Side-chain swaps in a minibinder against a Variovorax DUF7668 protein

The target was a DUF7668 domain-containing protein from Variovorax, possibly a single domain of the full protein.

Target sequence: MNDEFRAQAYKLLSEFIRAISQDDRQELKNQFNVSEALAEEIQEMVREYYPNEKFSLGIAPFESAFSTEKSKRPNIEFFEMNDSSRWGAECVLWINNKPSEPILHVELFGQTSNLKLQYKYIGS

The starting design was a 63-residue minibinder: MTLEERLEILKAMKRFLVRLLLSIPEGGYPPEEEAAAEEAERTVDEMLRIVLEEEKKVDRALQ

Predicted starting complex, target first:
Amino acid sequence: MNDEFRAQAYKLLSEFIRAISQDDRQELKNQFNVSEALAEEIQEMVREYYPNEKFSLGIAPFESAFSTEKSKRPNIEFFEMNDSSRWGAECVLWINNKPSEPILHVELFGQTSNLKLQYKYIGS
Amino acid sequence: MTLEERLEILKAMKRFLVRLLLSIPEGGYPPEEEAAAEEAERTVDEMLRIVLEEEKKVDRALQ
Repeated sequence: MNDEFRAQAYKLLSEFIRAISQDDRQELKNQFNVSEALAEEIQEMVREYYPNEKFSLGIAPFESAFSTEKSKRPNIEFFEMNDSSRWGAECVLWINNKPSEPILHVELFGQTSNLKLQYKYIGS
Repeated sequence: MTLEERLEILKAMKRFLVRLLLSIPEGGYPPEEEAAAEEAERTVDEMLRIVLEEEKKVDRALQ
């Protein structure tokens, strides 16, 4: 895994989670091809995990996101899929600056210089 | 059928349509397949929108 890929993937994951946290429907559609219907489903799923309060969604800081020093599982983990043109990513969601239960699952594809992210699901 | 049973069916349809929508690859199609892939995505997305609207109606009726 080269450093450029890791940095680009982290940037996309951060932007995606920020768009979810802010409910930015235009960015979700334009950058991530998430339709209004799918965006609504994602918001419903997030509310099921955190039903009562406003919260800040995030991901681990870049400097520690890939480390297993404090946990058997890194906050962000990549795996090559059977189609070598795509990578899977599992990303622990953080709530109010703390790691939480749900994991974001995405696929990453395209050239590293123009990497793309496709949402797959959020779940435990 | 009860409203609760209807709600459970709608939730199952929703889960299926979300899975189907996300199974459609983004990009990489030959040019001759792009229009069909886009139409498939639009069709599934419209079905999901309809199911979500119906689910909301049934939820309101159960309150």

The site on the target combined an acidic helical face (Glu40, Glu41, Glu44 and Glu48), a small hydrophobic patch at Ala37 and Leu38, and a strand running from Gln118 to Tyr121, with Asn33, Ser35 and Asp83 in loops nearby. The binder addressed it with two helices. All structures and binding outcomes here were computed, and none was measured at the bench. Each candidate was built on the best design so far, the baseline, and compared with it.

With L21A/E55K introduced, what we saw was far looser predicted binding, and no reliable placement of the binder. Binder Leu21 had rested against target Leu38, while binder Glu55 sat near the like charge of target Glu44. Lysine should have eased that repulsion, so the trimmed leucine was the likelier culprit, although the swaps were not tested apart.

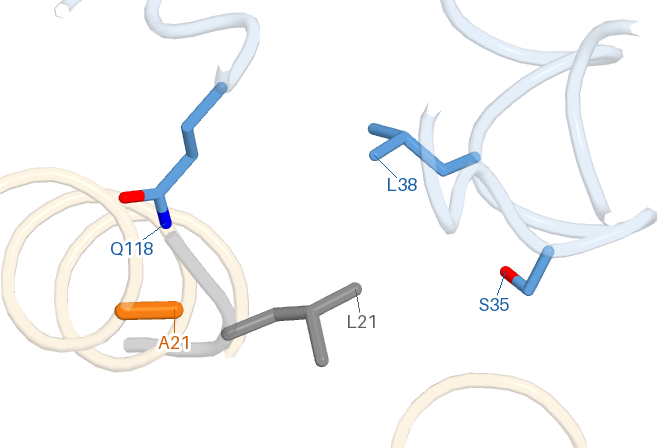
L21A laid onto the earlier pose, with the old side chain gray, the new one orange, and target Ser35, Leu38 and Gln118 blue. These views use one predicted model apiece and draw its polar contacts as dashes; the text counts only contacts that most of the models share.

Under K14W/S23Q, predicted affinity went down steeply. Binder Lys14 had formed salt bridges with target Glu41 and Glu44, whereas binder Ser23 only grazed target Lys120. The candidate gave no trustworthy complex to inspect, but a bulky, neutral indole would be a poor substitute for a positive charge between two carboxylates.

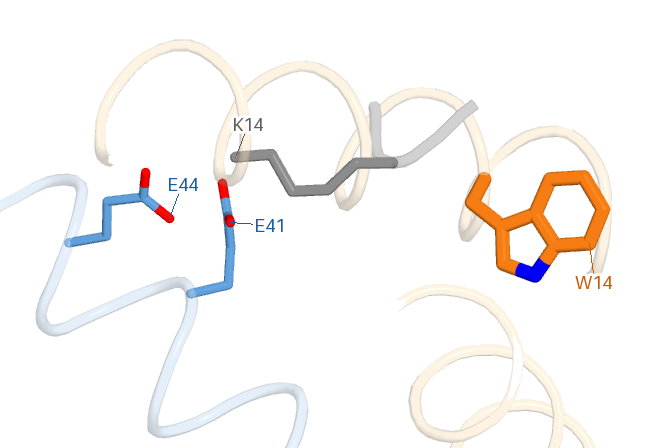
K14W laid onto the earlier pose, beside target Glu41 and Glu44.

Modelled affinity following L48F turned out much lower, and the docking became uncertain. Leu48, on the binder's second helix, had packed against target Ala37. Since this lone swap kept the position hydrophobic, the trouble was probably shape, with a rigid ring too large for the space between the helices.

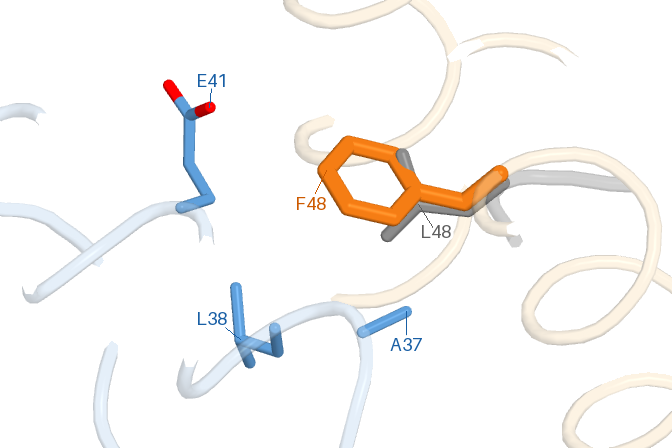
L48F with target Ala37, Leu38 and Glu41.

Introduced into this binder, P25Q was a large improvement for predicted binding. Pro25, at the end of the binder's first helix, had made no lasting contact, but glutamine hydrogen-bonded to the backbone of target Asn33. Its neighbours shifted too: binder Val18 moved from target Glu41 to Leu38, binder Glu26 traded a hydrogen bond to target Asn33 for a salt bridge with target Lys120, and binder Leu22 lost its backbone bond to that lysine. Both the new amide and release from proline's backbone constraint may have helped. This became the baseline.

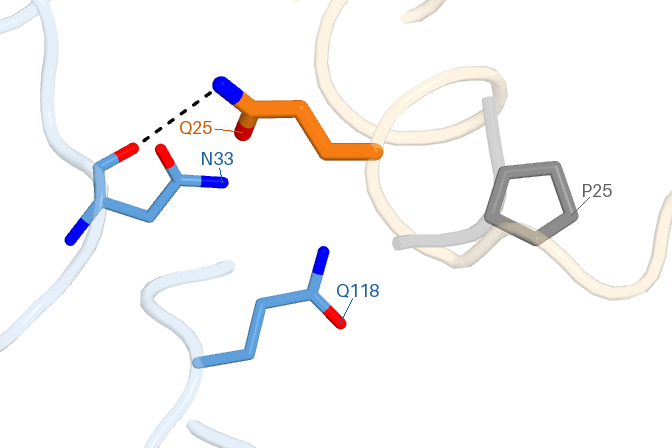
P25Q near target Asn33 and Gln118, with the old binder laid onto the new pose.

The interface with L21W/D45F was predicted to be far worse than the baseline's, and no dependable arrangement emerged. Binder Leu21 had lain against target Leu38, and binder Asp45 had hydrogen-bonded to target Ser35. Tryptophan could have crowded the first contact, and phenylalanine had no polar group to keep the second.

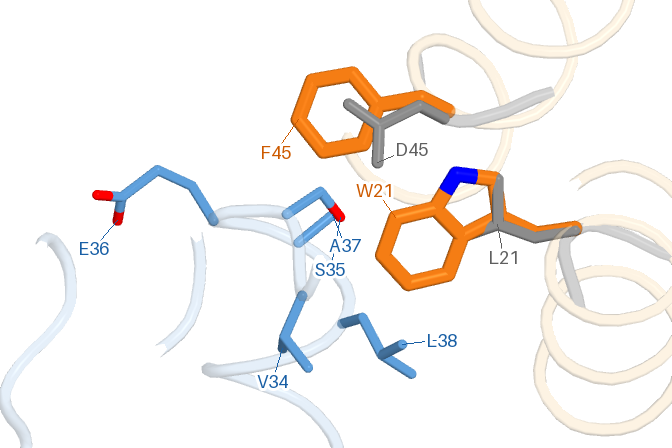
L21W/D45F laid onto the earlier pose, along target Val34 to Leu38.

When K14R/L22V went in, the modelled binding was looser. Binder Arg14 kept the salt bridge to target Glu41 and reached target Glu48 in place of Glu44. Binder Val22, like the leucine before it, sat against target Tyr119 and Lys120, but binder Glu26 lost its salt bridge to that lysine. These modest changes did not clearly explain the drop.

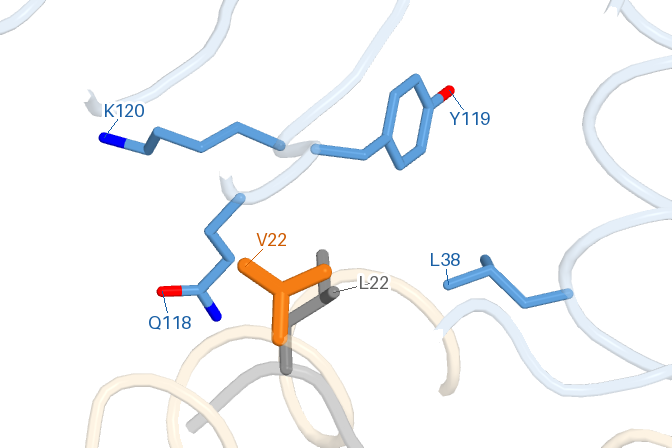
L22V with target Leu38, Gln118, Tyr119 and Lys120.

Under L21D/E55R, computed affinity fell sharply, leaving the binder's position unresolved. Arginine ought to have suited the surroundings of binder Glu55, close to target Glu41 and Glu44. Aspartate at binder position 21, however, would have pressed a charge against target Leu38, and burying it plausibly outweighed any electrostatic gain.

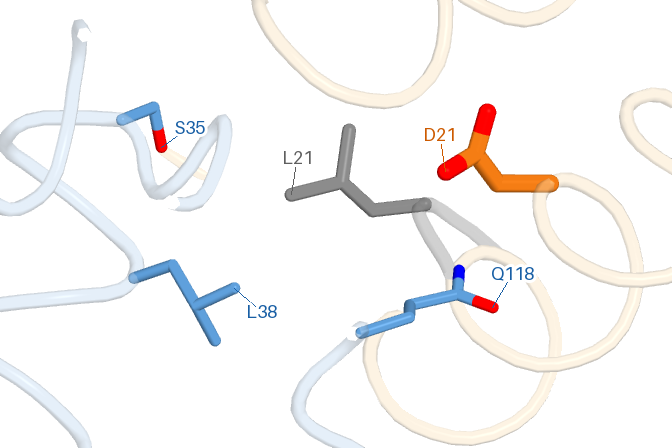
L21D laid onto the earlier pose, near target Ser35, Leu38 and Gln118.

Predicted affinity following D45P/L48K came out far lower, with no convincing complex. The old side chains had held the binder's second helix against target Ser35 and Ala37. Proline would remove the hydrogen bond to the serine and might distort the helix, while lysine would bring charge to a nonpolar contact. Either could have been enough.

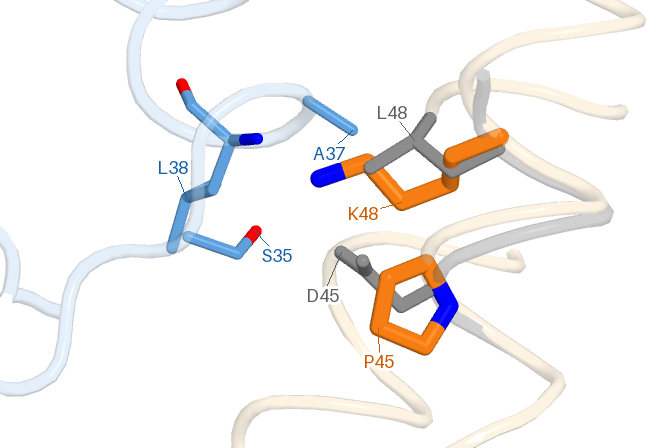
D45P/L48K laid onto the earlier pose, facing target Ser35, Ala37 and Leu38.

On this baseline, G28K was a setback for predicted binding. Neither glycine nor lysine at this binder loop position held a steady contact with the target, and the only addition was binder Glu26 packing against target Gln118. The contacts did not account for the loss, though the loop may have missed glycine's flexibility.

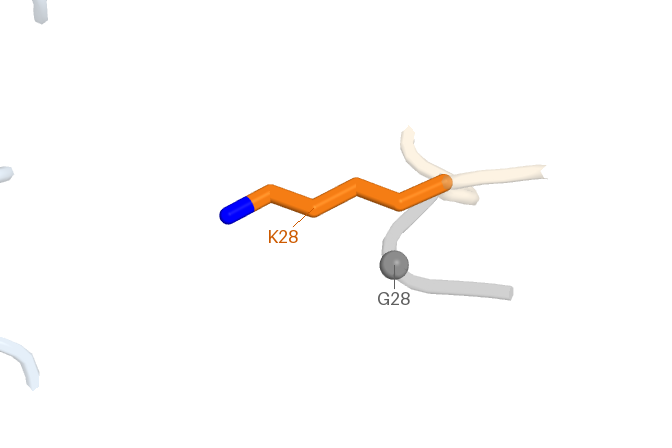
G28K, with no target residue close enough to be drawn.

For K14R/L22T, the computed interface was better than the baseline's. Binder Arg14 again bridged target Glu41 and Glu48. Binder Thr22 kept the packing against target Tyr119 and Lys120 and added a hydrogen bond to the backbone of that lysine. Binder Arg19 also settled against target Tyr121, although binder Gln25 let go of target Asn33. This candidate differed from K14R/L22V only by a hydroxyl in place of a methyl, so threonine earned the credit over valine, probably by bonding to the strand. Both swaps were carried forward.

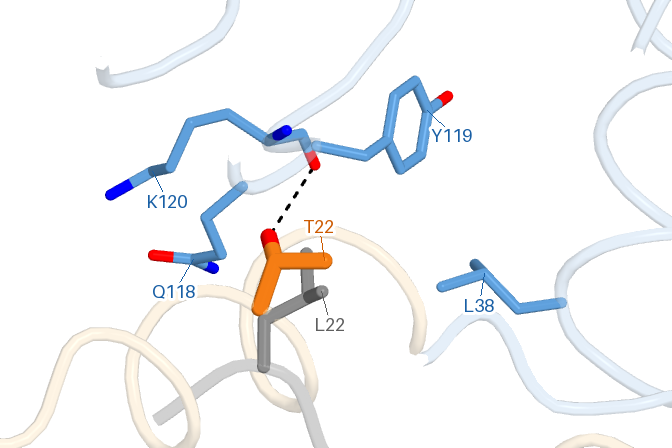
L22T with target Leu38, Gln118, Tyr119 and Lys120.

Introducing R14Y/L52N gave much looser predicted binding and an unreliable placement. Tyrosine could not replace the salt bridges from binder Arg14 to target Glu41 and Glu48. Binder Leu52 had covered target Ala37, Glu40 and Glu41, a job for which the more polar asparagine seemed ill suited, so both helices probably lost some grip.

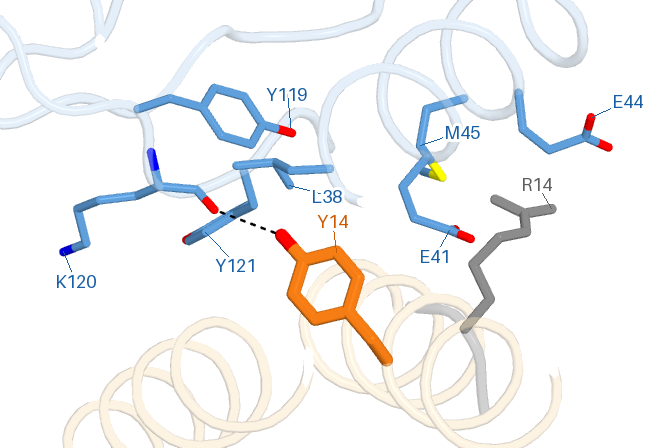
R14Y among target residues including Glu41, Glu44, Met45 and Tyr121.

Under R15H/T22P, expected affinity dropped a long way, and the complex was poorly defined. Binder Arg15 had paired with target Glu48, which a shorter, mostly neutral histidine would struggle to do. Proline removed the hydroxyl of binder Thr22 and may also have bent the first helix where it met the target strand.

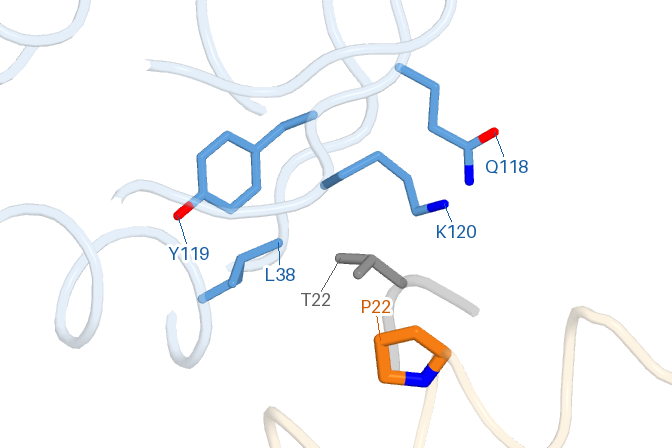
T22P beside target Leu38 and Gln118 to Lys120.

Modelled affinity following V18A/G28K turned out higher. Binder Ala18 still touched target Glu41 but gave up target Leu38, which binder Thr22 now reached, and the backbone hydrogen bond to target Gln118 passed from binder Thr22 to Gln25. This time binder Lys28 formed a salt bridge with target Asp83. The smaller alanine may have let the binder settle with its loop in reach, but the baseline had also changed since G28K was tried alone, so neither swap could claim the gain. The pair joined the baseline.

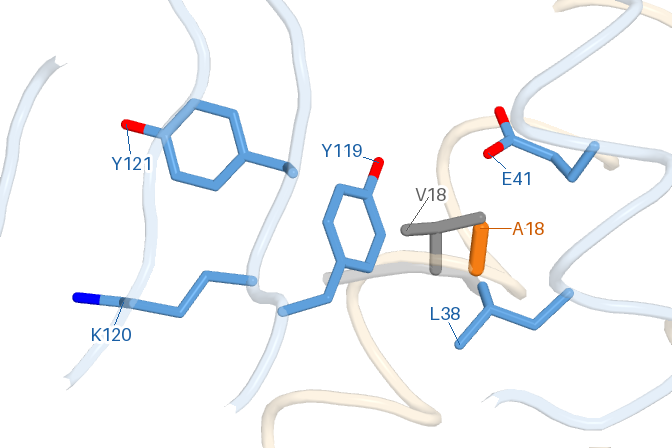
V18A with target Leu38, Glu41 and Tyr119 to Tyr121.

Put into this design, R14M/L48N was a major setback for predicted binding, and the binder docked differently. Binder Met14 lay on target Ala37 and Leu38, without arginine's salt bridges. Binder Asn48 kept contact with target Leu38 but left Ala37 and Glu41, hydrogen-bonding instead to target Asn33 and Ser35. The original pairing of charge with charge and grease with grease had apparently helped set the orientation.

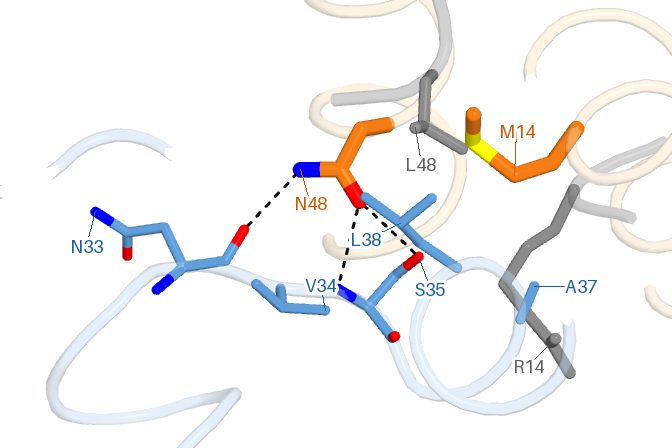
R14M/L48N near target Asn33, Ser35, Ala37 and Leu38, with the old binder laid onto the new pose.

The interface for T22V/K28D was computed to be worse than the baseline's. Binder Val22 stayed against target Tyr119 and Lys120 but lost the hydrogen bond to the strand and the contact with target Leu38. Binder Asp28 no longer engaged target Asp83, as one would expect of two negative charges. Both losses probably contributed.

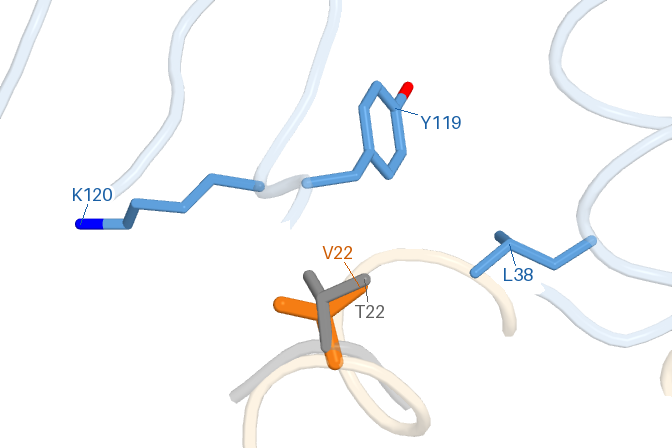
T22V with target Leu38, Tyr119 and Lys120.

With D45F/L48W in place, we saw far looser modelled binding and no credible docking. Binder Asp45 had bonded to target Ser35, and binder Leu48 had fitted among target Ala37, Leu38 and Glu41. Two aromatic side chains a helical turn apart likely overfilled this surface, in keeping with the result for L48F alone.

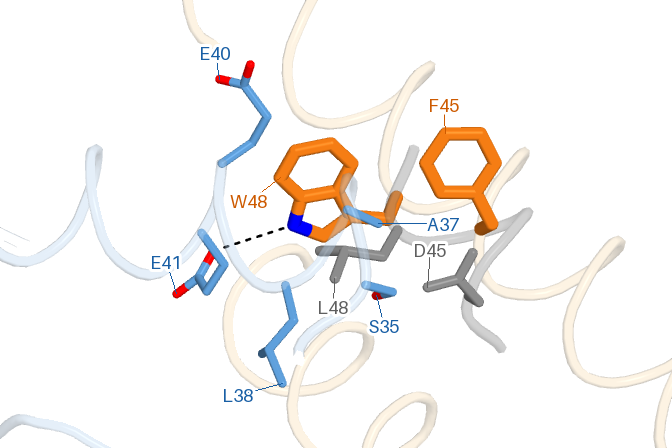
D45F/L48W facing target Ser35, Ala37, Leu38, Glu40 and Glu41.

Under R14D/D45N, predicted affinity went far down, and the binder found no well-defined seat. Aspartate at binder position 14 would have faced target Glu41 and Glu48 with a repelling charge. Asparagine at binder position 45 could in principle still bond to target Ser35, so the charge reversal was the stronger suspect, though the milder swap was not cleared.

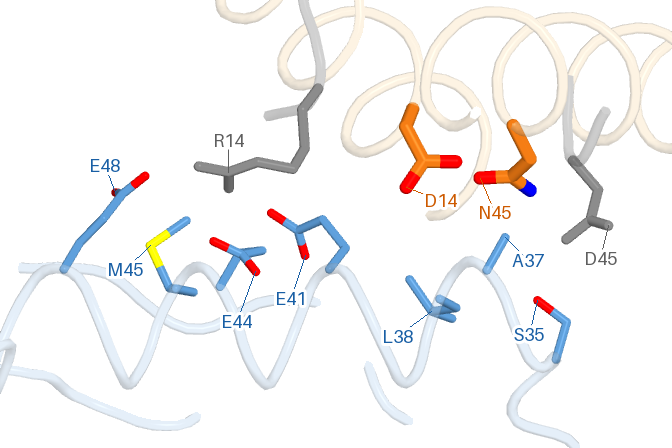
R14D/D45N laid onto the earlier pose, with target residues including Ser35, Glu41, Glu44 and Glu48.

Computed affinity following Q25H/K56H proved much lower, with the binding geometry left in doubt. Binder Gln25 had bonded to target Gln118 through its own backbone, which histidine could also offer, and binder Lys56 only brushed target Glu40. The ring may have fitted poorly at the helix end, but the contacts did not explain so large a loss.

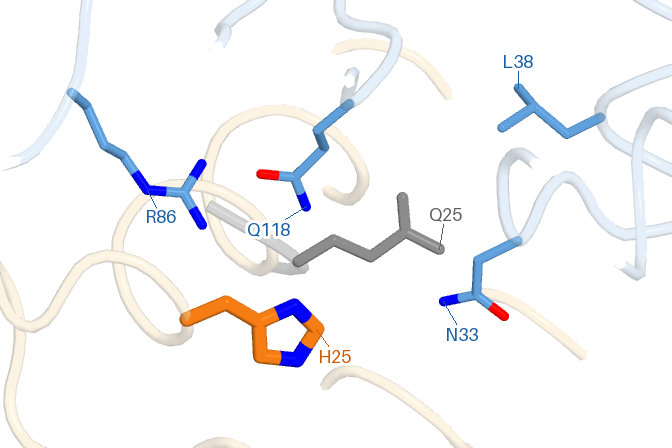
Q25H laid onto the earlier pose, near target Asn33, Leu38, Arg86 and Gln118.

Introduced into the baseline, T22V/S23A was a setback for expected binding. Binder position 23 made no regular contact as either serine or alanine. Binder Val22 again lacked the hydrogen bond to the backbone of target Lys120 and the packing against target Leu38, while binder Gln25 lost its bond to target Gln118. As with the other valine candidates, the missing hydroxyl was the simplest explanation.

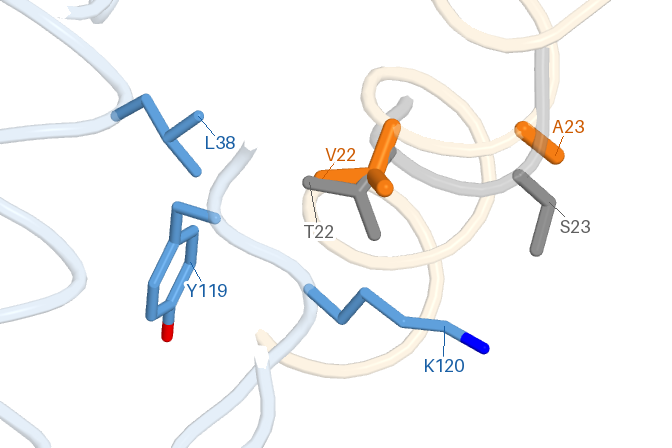
T22V/S23A with target Leu38, Tyr119 and Lys120.

The best design overall carried K14R/V18A/L22T/P25Q/G28K. Its predicted binding ranked far above that of the start, and its interface was modelled with confidence.

Final sequence: MTLEERLEILKAMRRFLARLLTSIQEGKYPPEEEAAAEEAERTVDEMLRIVLEEEKKVDRALQ

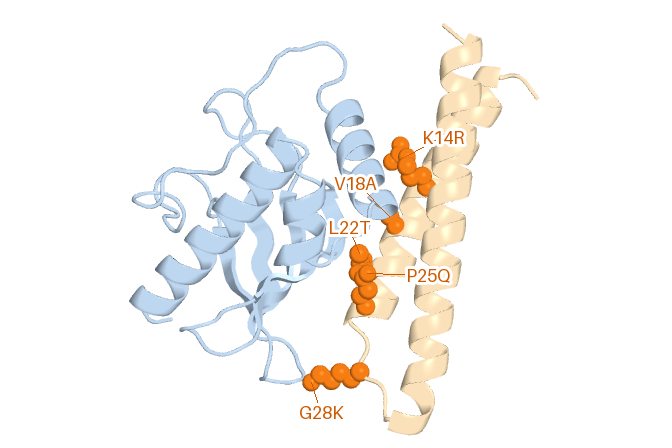
The whole final complex, with the target pale blue, the binder pale orange and the side chains that differ from the start as orange spheres.

Taken together, the predictions favored positive charge opposite the target's acidic helix, supplied by binder Arg14 and Arg15 against target Glu41 and Glu48. Over the patch at target Ala37 and Leu38, they favored leucines at binder positions 21, 48 and 52, with binder Asp45 hydrogen-bonding to target Ser35 at the rim. Much of that evidence came from paired swaps. The cleanest comparisons favored leucine over phenylalanine at binder position 48, glutamine over proline at 25, and threonine over valine at 22, where a small polar side chain could both pack on the target strand and bond to its backbone. Binder Lys28, reaching target Asp83, was favored only in the later background and together with binder Ala18.

The modelled binding suffered in candidates that put a neutral or acidic residue at binder position 14, aromatic bulk at 21, 45 or 48, a smaller or polar side chain in place of the interface leucines, or proline in either contacting helix. What the predictions favored for this target was a pair of intact helices with aliphatic side chains at the centre, hydrogen-bonding groups toward the strand and loop, and basic residues facing the glutamates of the target's helix.